Side-chain swaps in a minibinder against a Wolbachia RelE/ParE toxin

The target is a RelE/ParE family toxin from a Wolbachia type II toxin-antitoxin system, possibly a single domain of it: MKISNKGKVYEIEFLKKCKKDFRALPEKVRKSFEKAIETELKVDPIKAGKPLCGKLLGYRRLEAGGYRLIYRVNIAKYKVSIIAAGPRGDIYKRAGLADLLSRL

Its binding site spans loops, strands and helices, with hydrophobic patches and exposed backbone set among many lysines and arginines.

The starting binder is a helical protein of 80 residues: MKKKKKKLSKEEIIKEIEEFLRKERPEYYPYISPYLERFAEFNLGLGIEEIKKEVVEAIEDFLEEMREYGPEEIEKLFLQ

Predicted starting complex, target first:
């Protein structure tokens, strides 16, 4: 069932530091995330990815090839904020989590 | 919209999720409860059953992530 987003498209916002993250991704992974942003996050960002827990409860993720893209949805304003992307383990490691939280 | 499910306020979402977690995942409630206000705010506009599915998925992913880390790393990275 197509839910919520008939005729409406979410506005995508990239946080400043996220652009560096995207440049560091393998090309195949970067293209996969770019396609998912354009075809899934803009249309139904709740269904497109999965929720996070702990300190990141309320944020969501996409996965591709061992990498993770972290994003947040503001349903009321139809906005998706792309927060970070990187290897799955690195996002949660000591420096990565501190950096991610500072971006929030 | 069909009125089988009303949209909940932030406070109602928090209450429903707290009751759900205490019943289904009591050991994880203290680690999630500090963030429930933000979580509820980000999920305004969803039905309560969808929100519960989101919490369950988040918990299940957390449990899987915990297998990749030792206890000290888990506490530092995810819970503190």
């Amino acid at each position: 069932m197509k839910i919520s987003n008939k005729g409406k498209v979410y506005e995508i916002e990239f946080l400043k530091k996220c652009k560096k993250d995207f440049r560091a991704l393998p090309e195949k992974v970067r293209k996969s995330f770019e396609k998912a942003i354009e075809t899934e996050l803009k249309v139904d960002p709740i269904k497109a990815g999965k929720p996070l827990c702990g300190k990141l409860l309320g944020y969501r993720r996409l996965e591709a090839g061992g990498y993770r893209l972290i994003y947040r949805v503001n349903i009321a304003k139809y906005k998706v904020s792309i927060i970070a992307a990187g290897p799955r383990g690195d996002i949660y490691k000591r420096a990565g989590l501190a950096d991610l939280l500072s971006r929030l | 919209m069909k009125k089988k499910k009303k949209k909940l306020s932030k406070e109602e979402i928090i209450k429903e999720i707290e009751e759900f977690l205490r019943k289904e995942r009591p050991e994880y409630y203290p680690y999630i409860s500090p963030y429930l206000e933000r979580f509820a705010e980000f999920n305004l506009g969803l039905g309560i059953e969808e929100i519960k599915k989101e919490v369950v998925e988040a918990i299940e992913d957390f449990l899987e992530e915990m297998r990749e880390y030792g206890p000290e790393e888990i506490e530092k990275l995810f819970l503190q």

All structures here are predicted, and every outcome is calculated from them rather than measured. Each mutant is made from, and compared with, the best design so far, called the template. Residues belong to the binder unless marked as the target's.

The first mutant is N43->L, in helix 2, where the asparagine only grazes target I75. The swap is predicted to weaken binding and is dropped. No reliable bound model emerges, so contacts cannot explain the loss.

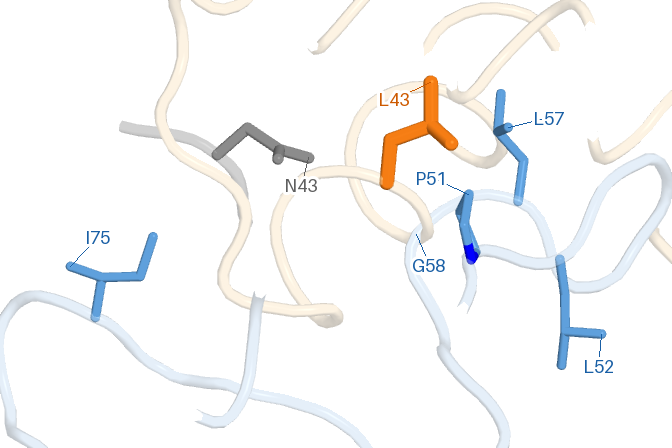
N43->L laid onto the template's pose, with the old side chain gray, the new one orange, and target P51, L52, L57, G58 and I75 blue. Dashes in these pictures mark polar contacts in a single prediction; the text counts only contacts that most of the models share.

L36->K + E54->W + L79->Y replaces a glutamate paired with target R60 and two leucines that brush target L57 and K55, respectively. The mutant ranks worse and is set aside. Its placement on the target is uncertain, and no single swap can be blamed.

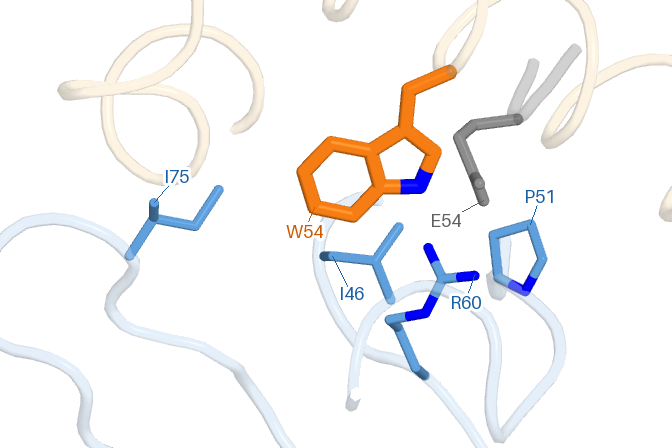
E54->W with target I46, P51, R60 and I75.

L44->P + E54->F + L79->Y revisits two of those positions and adds loop residue L44, in marginal contact with target I75. The calculation disfavors it, and the template stays. There is no dependable pose; a loop constrained by proline or excess bulk at position 54 could be responsible.

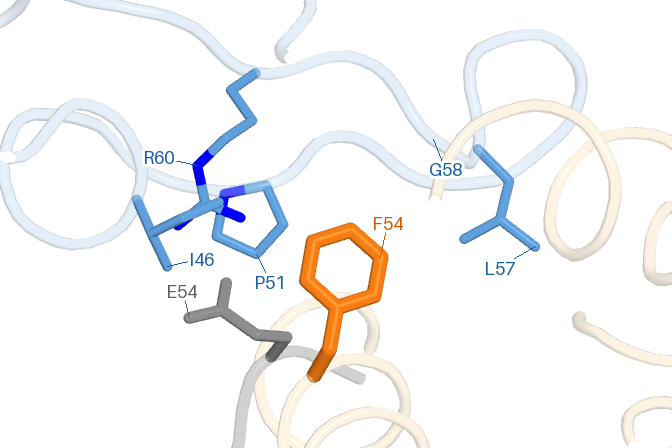
E54->F with target I46, P51, L57, G58 and R60.

E54->Q alone removes the helix 3 charge that pairs with target R60. It is predicted to be tolerated, ranking about level, and is not adopted. The glutamine finds no lasting partner, which suggests that the salt bridge is dispensable and that its loss does not explain the two preceding results.

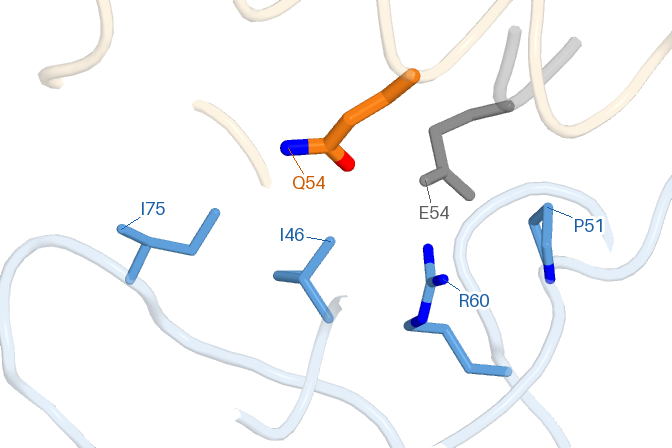
E54->Q beside target I46, P51, R60 and I75.

Y69->Q replaces a helix 3 ring that lightly touches target G89 and Y92. The swap is predicted to be damaging and is discarded. The binder can no longer be placed reliably, so the ring may matter more than its sparse contacts imply.

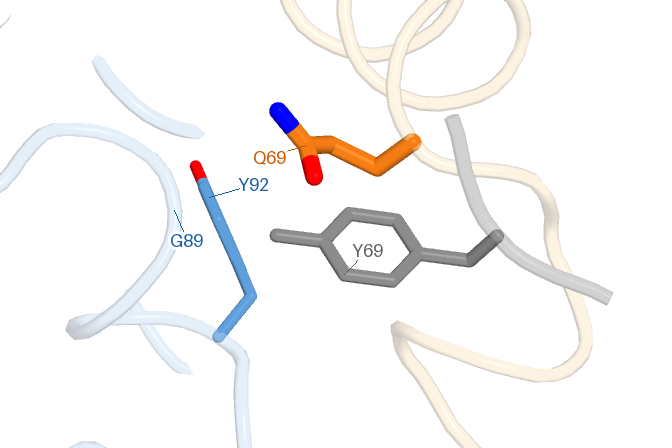
Y69->Q near target G89 and Y92.

A58->I enlarges a helix 3 residue that rests against target P51 and C53. This mutant ranks worse, leaving the template unchanged. No convincing complex is found, plausibly because alanine lets the helix approach the target loop more closely than a branched side chain can.

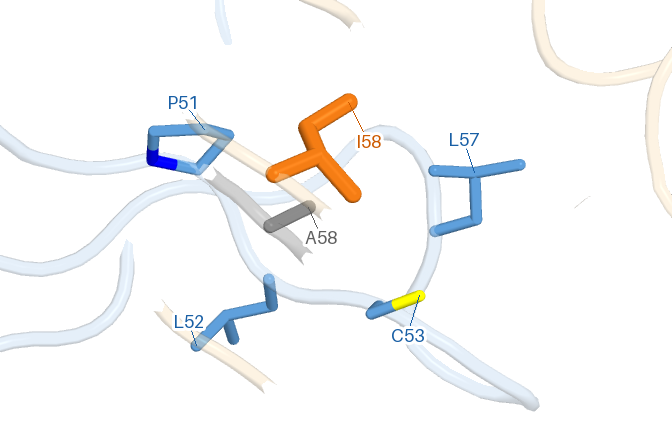
A58->I with target P51, L52, C53 and L57.

L46->Y alters a loop residue lying against target I75. It is predicted to strengthen binding and becomes the template. The tyrosine reaches both target I46 and I75. That broader nonpolar contact may outweigh losses elsewhere: E65 and E68 give up salt bridges to target R88, and F78 leaves target Y92.

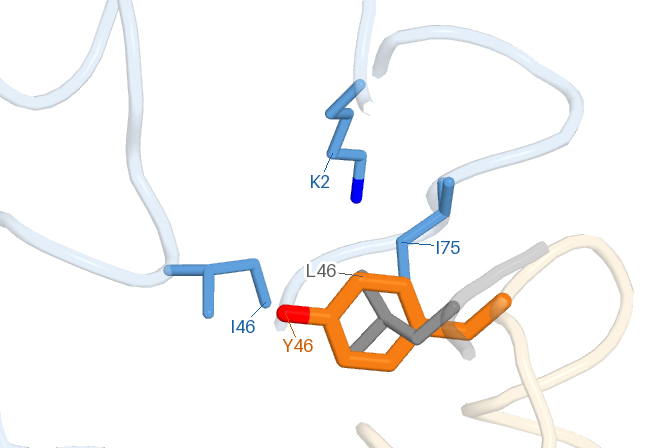
L46->Y with target K2, I46 and I75.

In L44->G + Y69->F, the leucine skims target I75 and A76, while the tyrosine has no steady contact in this template. The pair is strongly disfavored by the calculation and is dropped. Without a trustworthy pose, a loop loosened by glycine and a missing hydroxyl both remain possible causes.

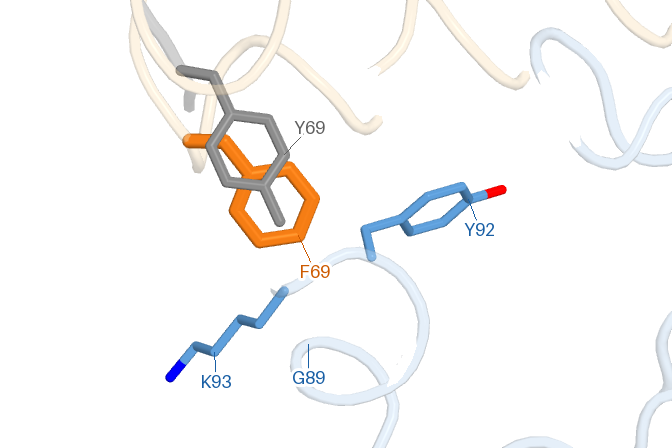
Y69->F near target G89, Y92 and K93.

Next comes F42->S + D61->N + K76->R. F42 in helix 2 lies across target G58, Y59 and R72, D61 only just reaches target K50 and R61, and K76 has no regular partner. The combination is predicted to weaken binding and is not kept. Its pose is unresolved, though the lost phenylalanine packing is a natural suspect.

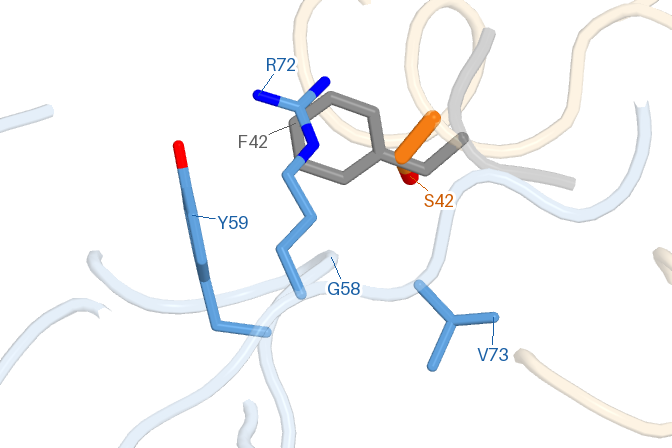
F42->S with target G58, Y59, R72 and V73.

D61->N + K76->R repeats the swaps at the two weakly engaged positions while retaining F42. This mutant ranks better and is carried forward, which identifies F42->S as the harmful part of the preceding trio. N61 sits against target K50 and hydrogen-bonds to the backbone of target P51. R76 makes backbone-mediated hydrogen bonds with target K55 and Y92 and leans on target R94 despite their like charges. E65 and Y69 also engage target Y92. The added hydrogen bonds probably help, although the two swaps cannot be credited separately.

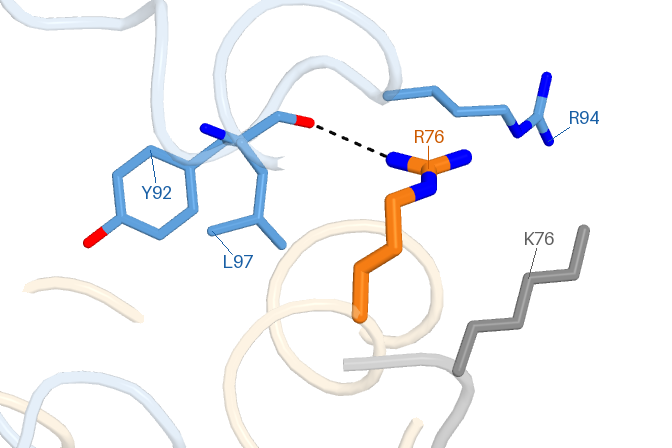
K76->R with target Y92, R94 and L97.

I32->L reshapes a helix 2 side chain in faint contact with target C53 and L57. The swap is predicted to be advantageous and joins the template. Leucine settles onto target C53, G54 and L57, and E73 gains contact with target Y92. Moving the branch point farther from the backbone seems to improve the fit against the target loop.

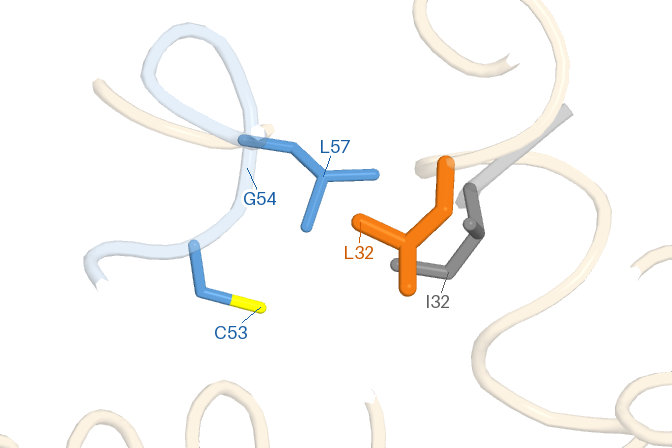
I32->L beside target C53, G54 and L57.

F42->V + E54->N + R76->K shortens three side chains. F42 covers target G58, Y59 and R72 and shares a backbone hydrogen bond with target I75; E54 meets target P51 and R60; R76 engages target K55, Y92 and R94. The mutant ranks far worse and is discarded. No bound arrangement is clear, but giving up both the ring and the arginine may weaken separate parts of the interface at once.

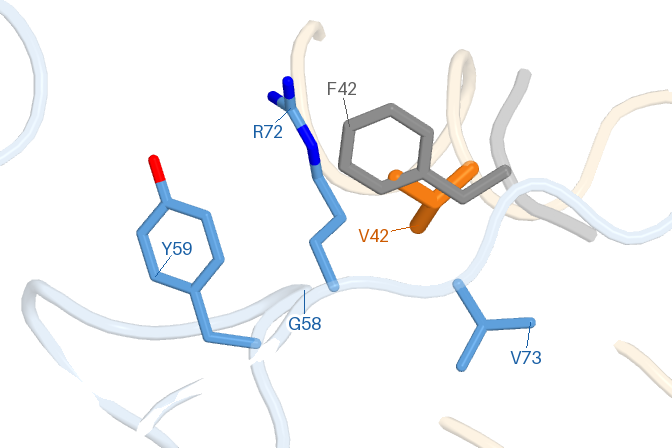
F42->V with target G58, Y59, R72 and V73.

In Y46->R + E65->M + L79->Y, the tyrosine rests on target I75 and the leucine's backbone bonds to target K55. E65 pairs with target R61 and R68 and hydrogen-bonds to target Y92, but lies near the negative target E63. The set is predicted to be tolerated, with no clear gain, so the template stands. R46 still touches target I75, M65 lies against target Y92, and Y79 disengages as the Q80 backbone bonds to target K55. Retained packing and relief of charge repulsion may offset the lost salt bridges.

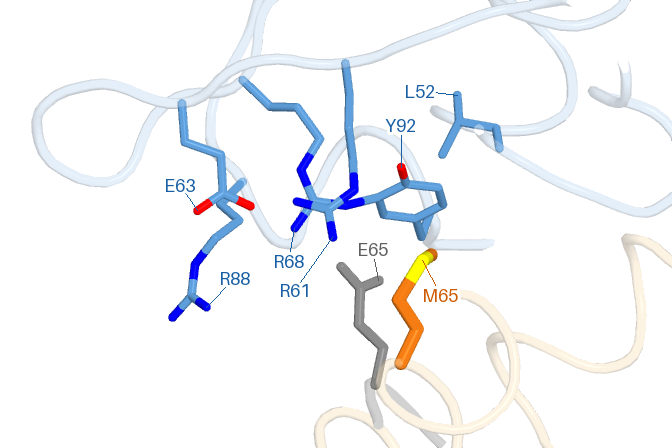
E65->M among target L52, R61, E63, R68, R88 and Y92.

R38->M + F39->L + E54->W changes an arginine that bonds to the backbone of target K55 and L57 and lies along target Y59. It also replaces the ring over target L57 and G58 and the partner of target R60. The result is predicted to be severely damaging and is dropped. No reliable pose remains. Methionine cannot supply arginine's side-chain hydrogen bonds, a plausible cause, but either other swap could contribute.

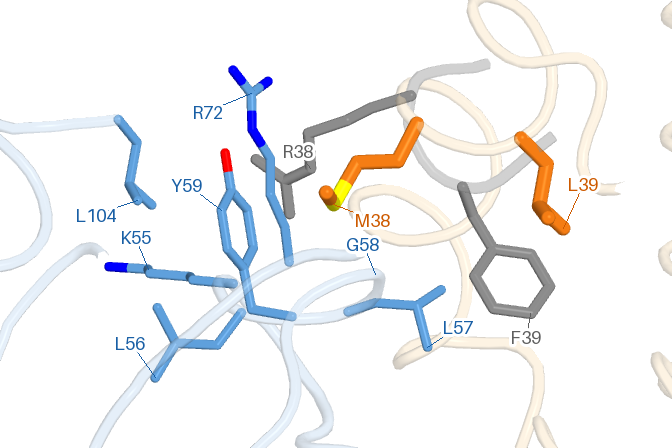
R38->M + F39->L laid onto the template's pose, with target residues including K55, L57, G58, Y59 and R72.

N43->Y + E73->V + Q80->N involves light contacts from N43 to target I75 and from Q80 to target K55, plus E73 packed against target Y92. The calculation favors the trio, which becomes the template. Y43 covers target I46 and I75 and hydrogen-bonds to target R60, V73 stays on target Y92, and the N80 backbone bonds to target K55. Tyrosine's ring and hydroxyl may suit this mixed patch better than the leucine tried earlier, though its effect is not isolated.

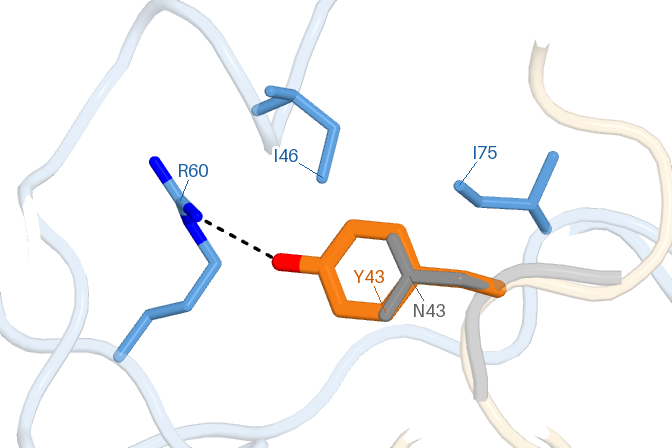
N43->Y with target I46, R60 and I75.

F42->S + Y46->L + E54->Q removes the ring over target G58, Y59 and R72, the ring over target I46 and I75, and the salt bridge to target R60. It is predicted to strengthen binding, and all three swaps are kept. S42 hydrogen-bonds to target R72 and the backbone of target G58 and V73, while R38 and E41 also gain contacts with target R72. L46 holds target I75, and Q54 hydrogen-bonds to target R60. A polar network appears to replace the aromatic packing. Since F42->S was disfavored earlier, its effect probably depends on the surrounding residues, perhaps Y43.

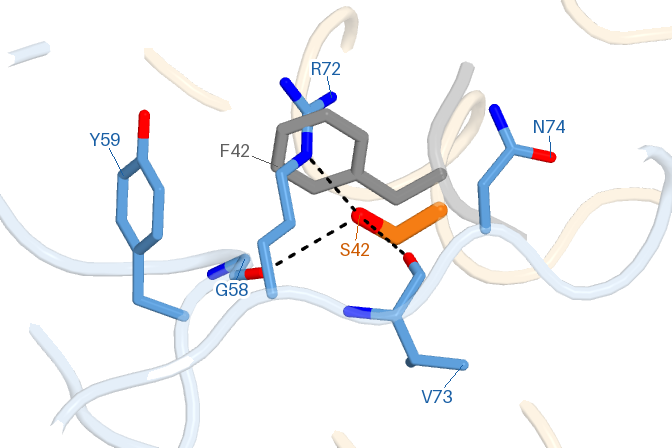
F42->S with target G58, Y59, R72, V73 and N74.

In K5->F + L32->H + E65->M, the lysine has no steady target contact, the leucine covers target C53, G54 and L57, and the glutamate engages target R61, R68, R88 and Y92. The mutant ranks far worse and is not retained. Neither F5 nor H32 holds the target, and M65 keeps only its packing with target Y92. E65->M was tolerated in another combination, which casts suspicion on the more polar H32, although E65 now has a bridge to target R88 to lose as well.

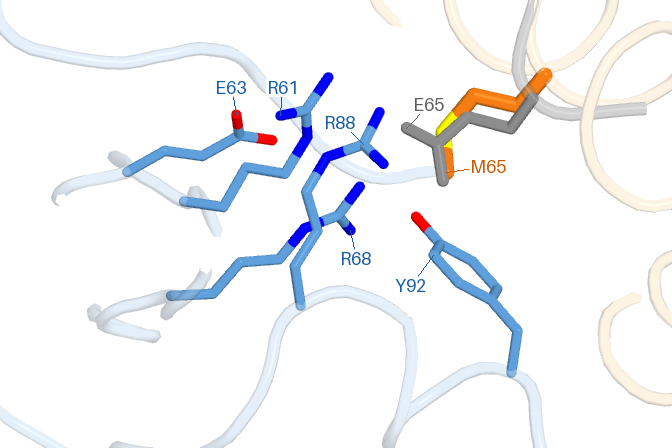
E65->M among target R61, E63, R68, R88 and Y92.

Y35->N replaces a helix 2 ring spread over target G54, K55 and L57. The swap is disfavored by the calculation, so the tyrosine stays. N35 makes no lasting contact, and L32 also loses its hold on target C53, G54 and L57. New backbone hydrogen bonds elsewhere apparently do not compensate, suggesting that Y35 both covers the loop and helps seat L32.

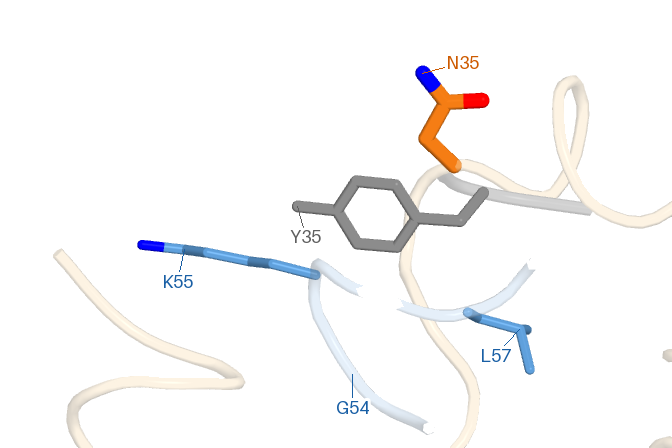
Y35->N beside target G54, K55 and L57.

The best design overall is the template reached with F42->S + Y46->L + E54->Q. It ranks far better than the start and has a confidently predicted interface. With position 46 back to leucine, its net changes are I32->L + F42->S + N43->Y + E54->Q + D61->N + E73->V + K76->R + Q80->N.

Its sequence is: MKKKKKKLSKEEIIKEIEEFLRKERPEYYPYLSPYLERFAESYLGLGIEEIKKQVVEAIENFLEEMREYGPEVIERLFLN

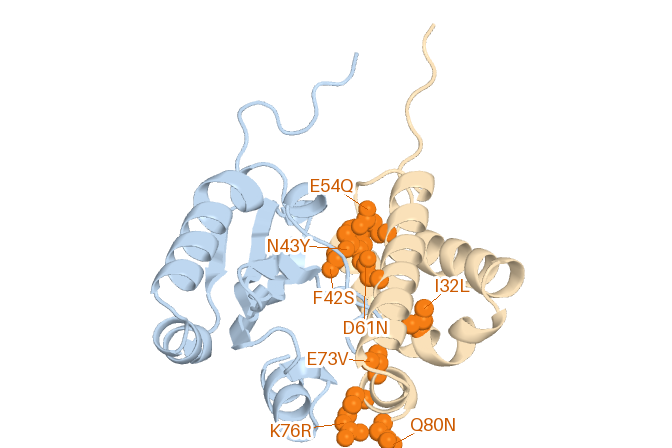
The whole final complex, with the target pale blue, the binder pale orange, and side chains that differ from the start as orange spheres.

The predictions favor a binder that closely covers the target loop from K50 to Y59. In helix 2, that means leucine at 32 and a ring at 35, supported by F39 and the hydrogen bonds from R38 to the target backbone. In helix 3, it means a small residue at 58, with N61 bonding to the same loop. Near target I46, R60, R72 and I75, the preferred set is S42, Y43, L46 and Q54; in the earlier templates, phenylalanine is the safer choice at 42. Around target Y92, Y69, V73, R76 and L77 provide packing, while E65 and E68 meet the nearby target arginines.

Although the site is basic, the calculations appear to reward close packing and hydrogen bonds to the backbone more consistently than negative charge. They argue against bulk at 58, a small polar residue at 35, leucine at 43 and glutamine at 69. On the weaker evidence of combined swaps, they also discourage histidine at 32, aromatics at 54, glycine or proline at 44, and replacing R38 and F39 together.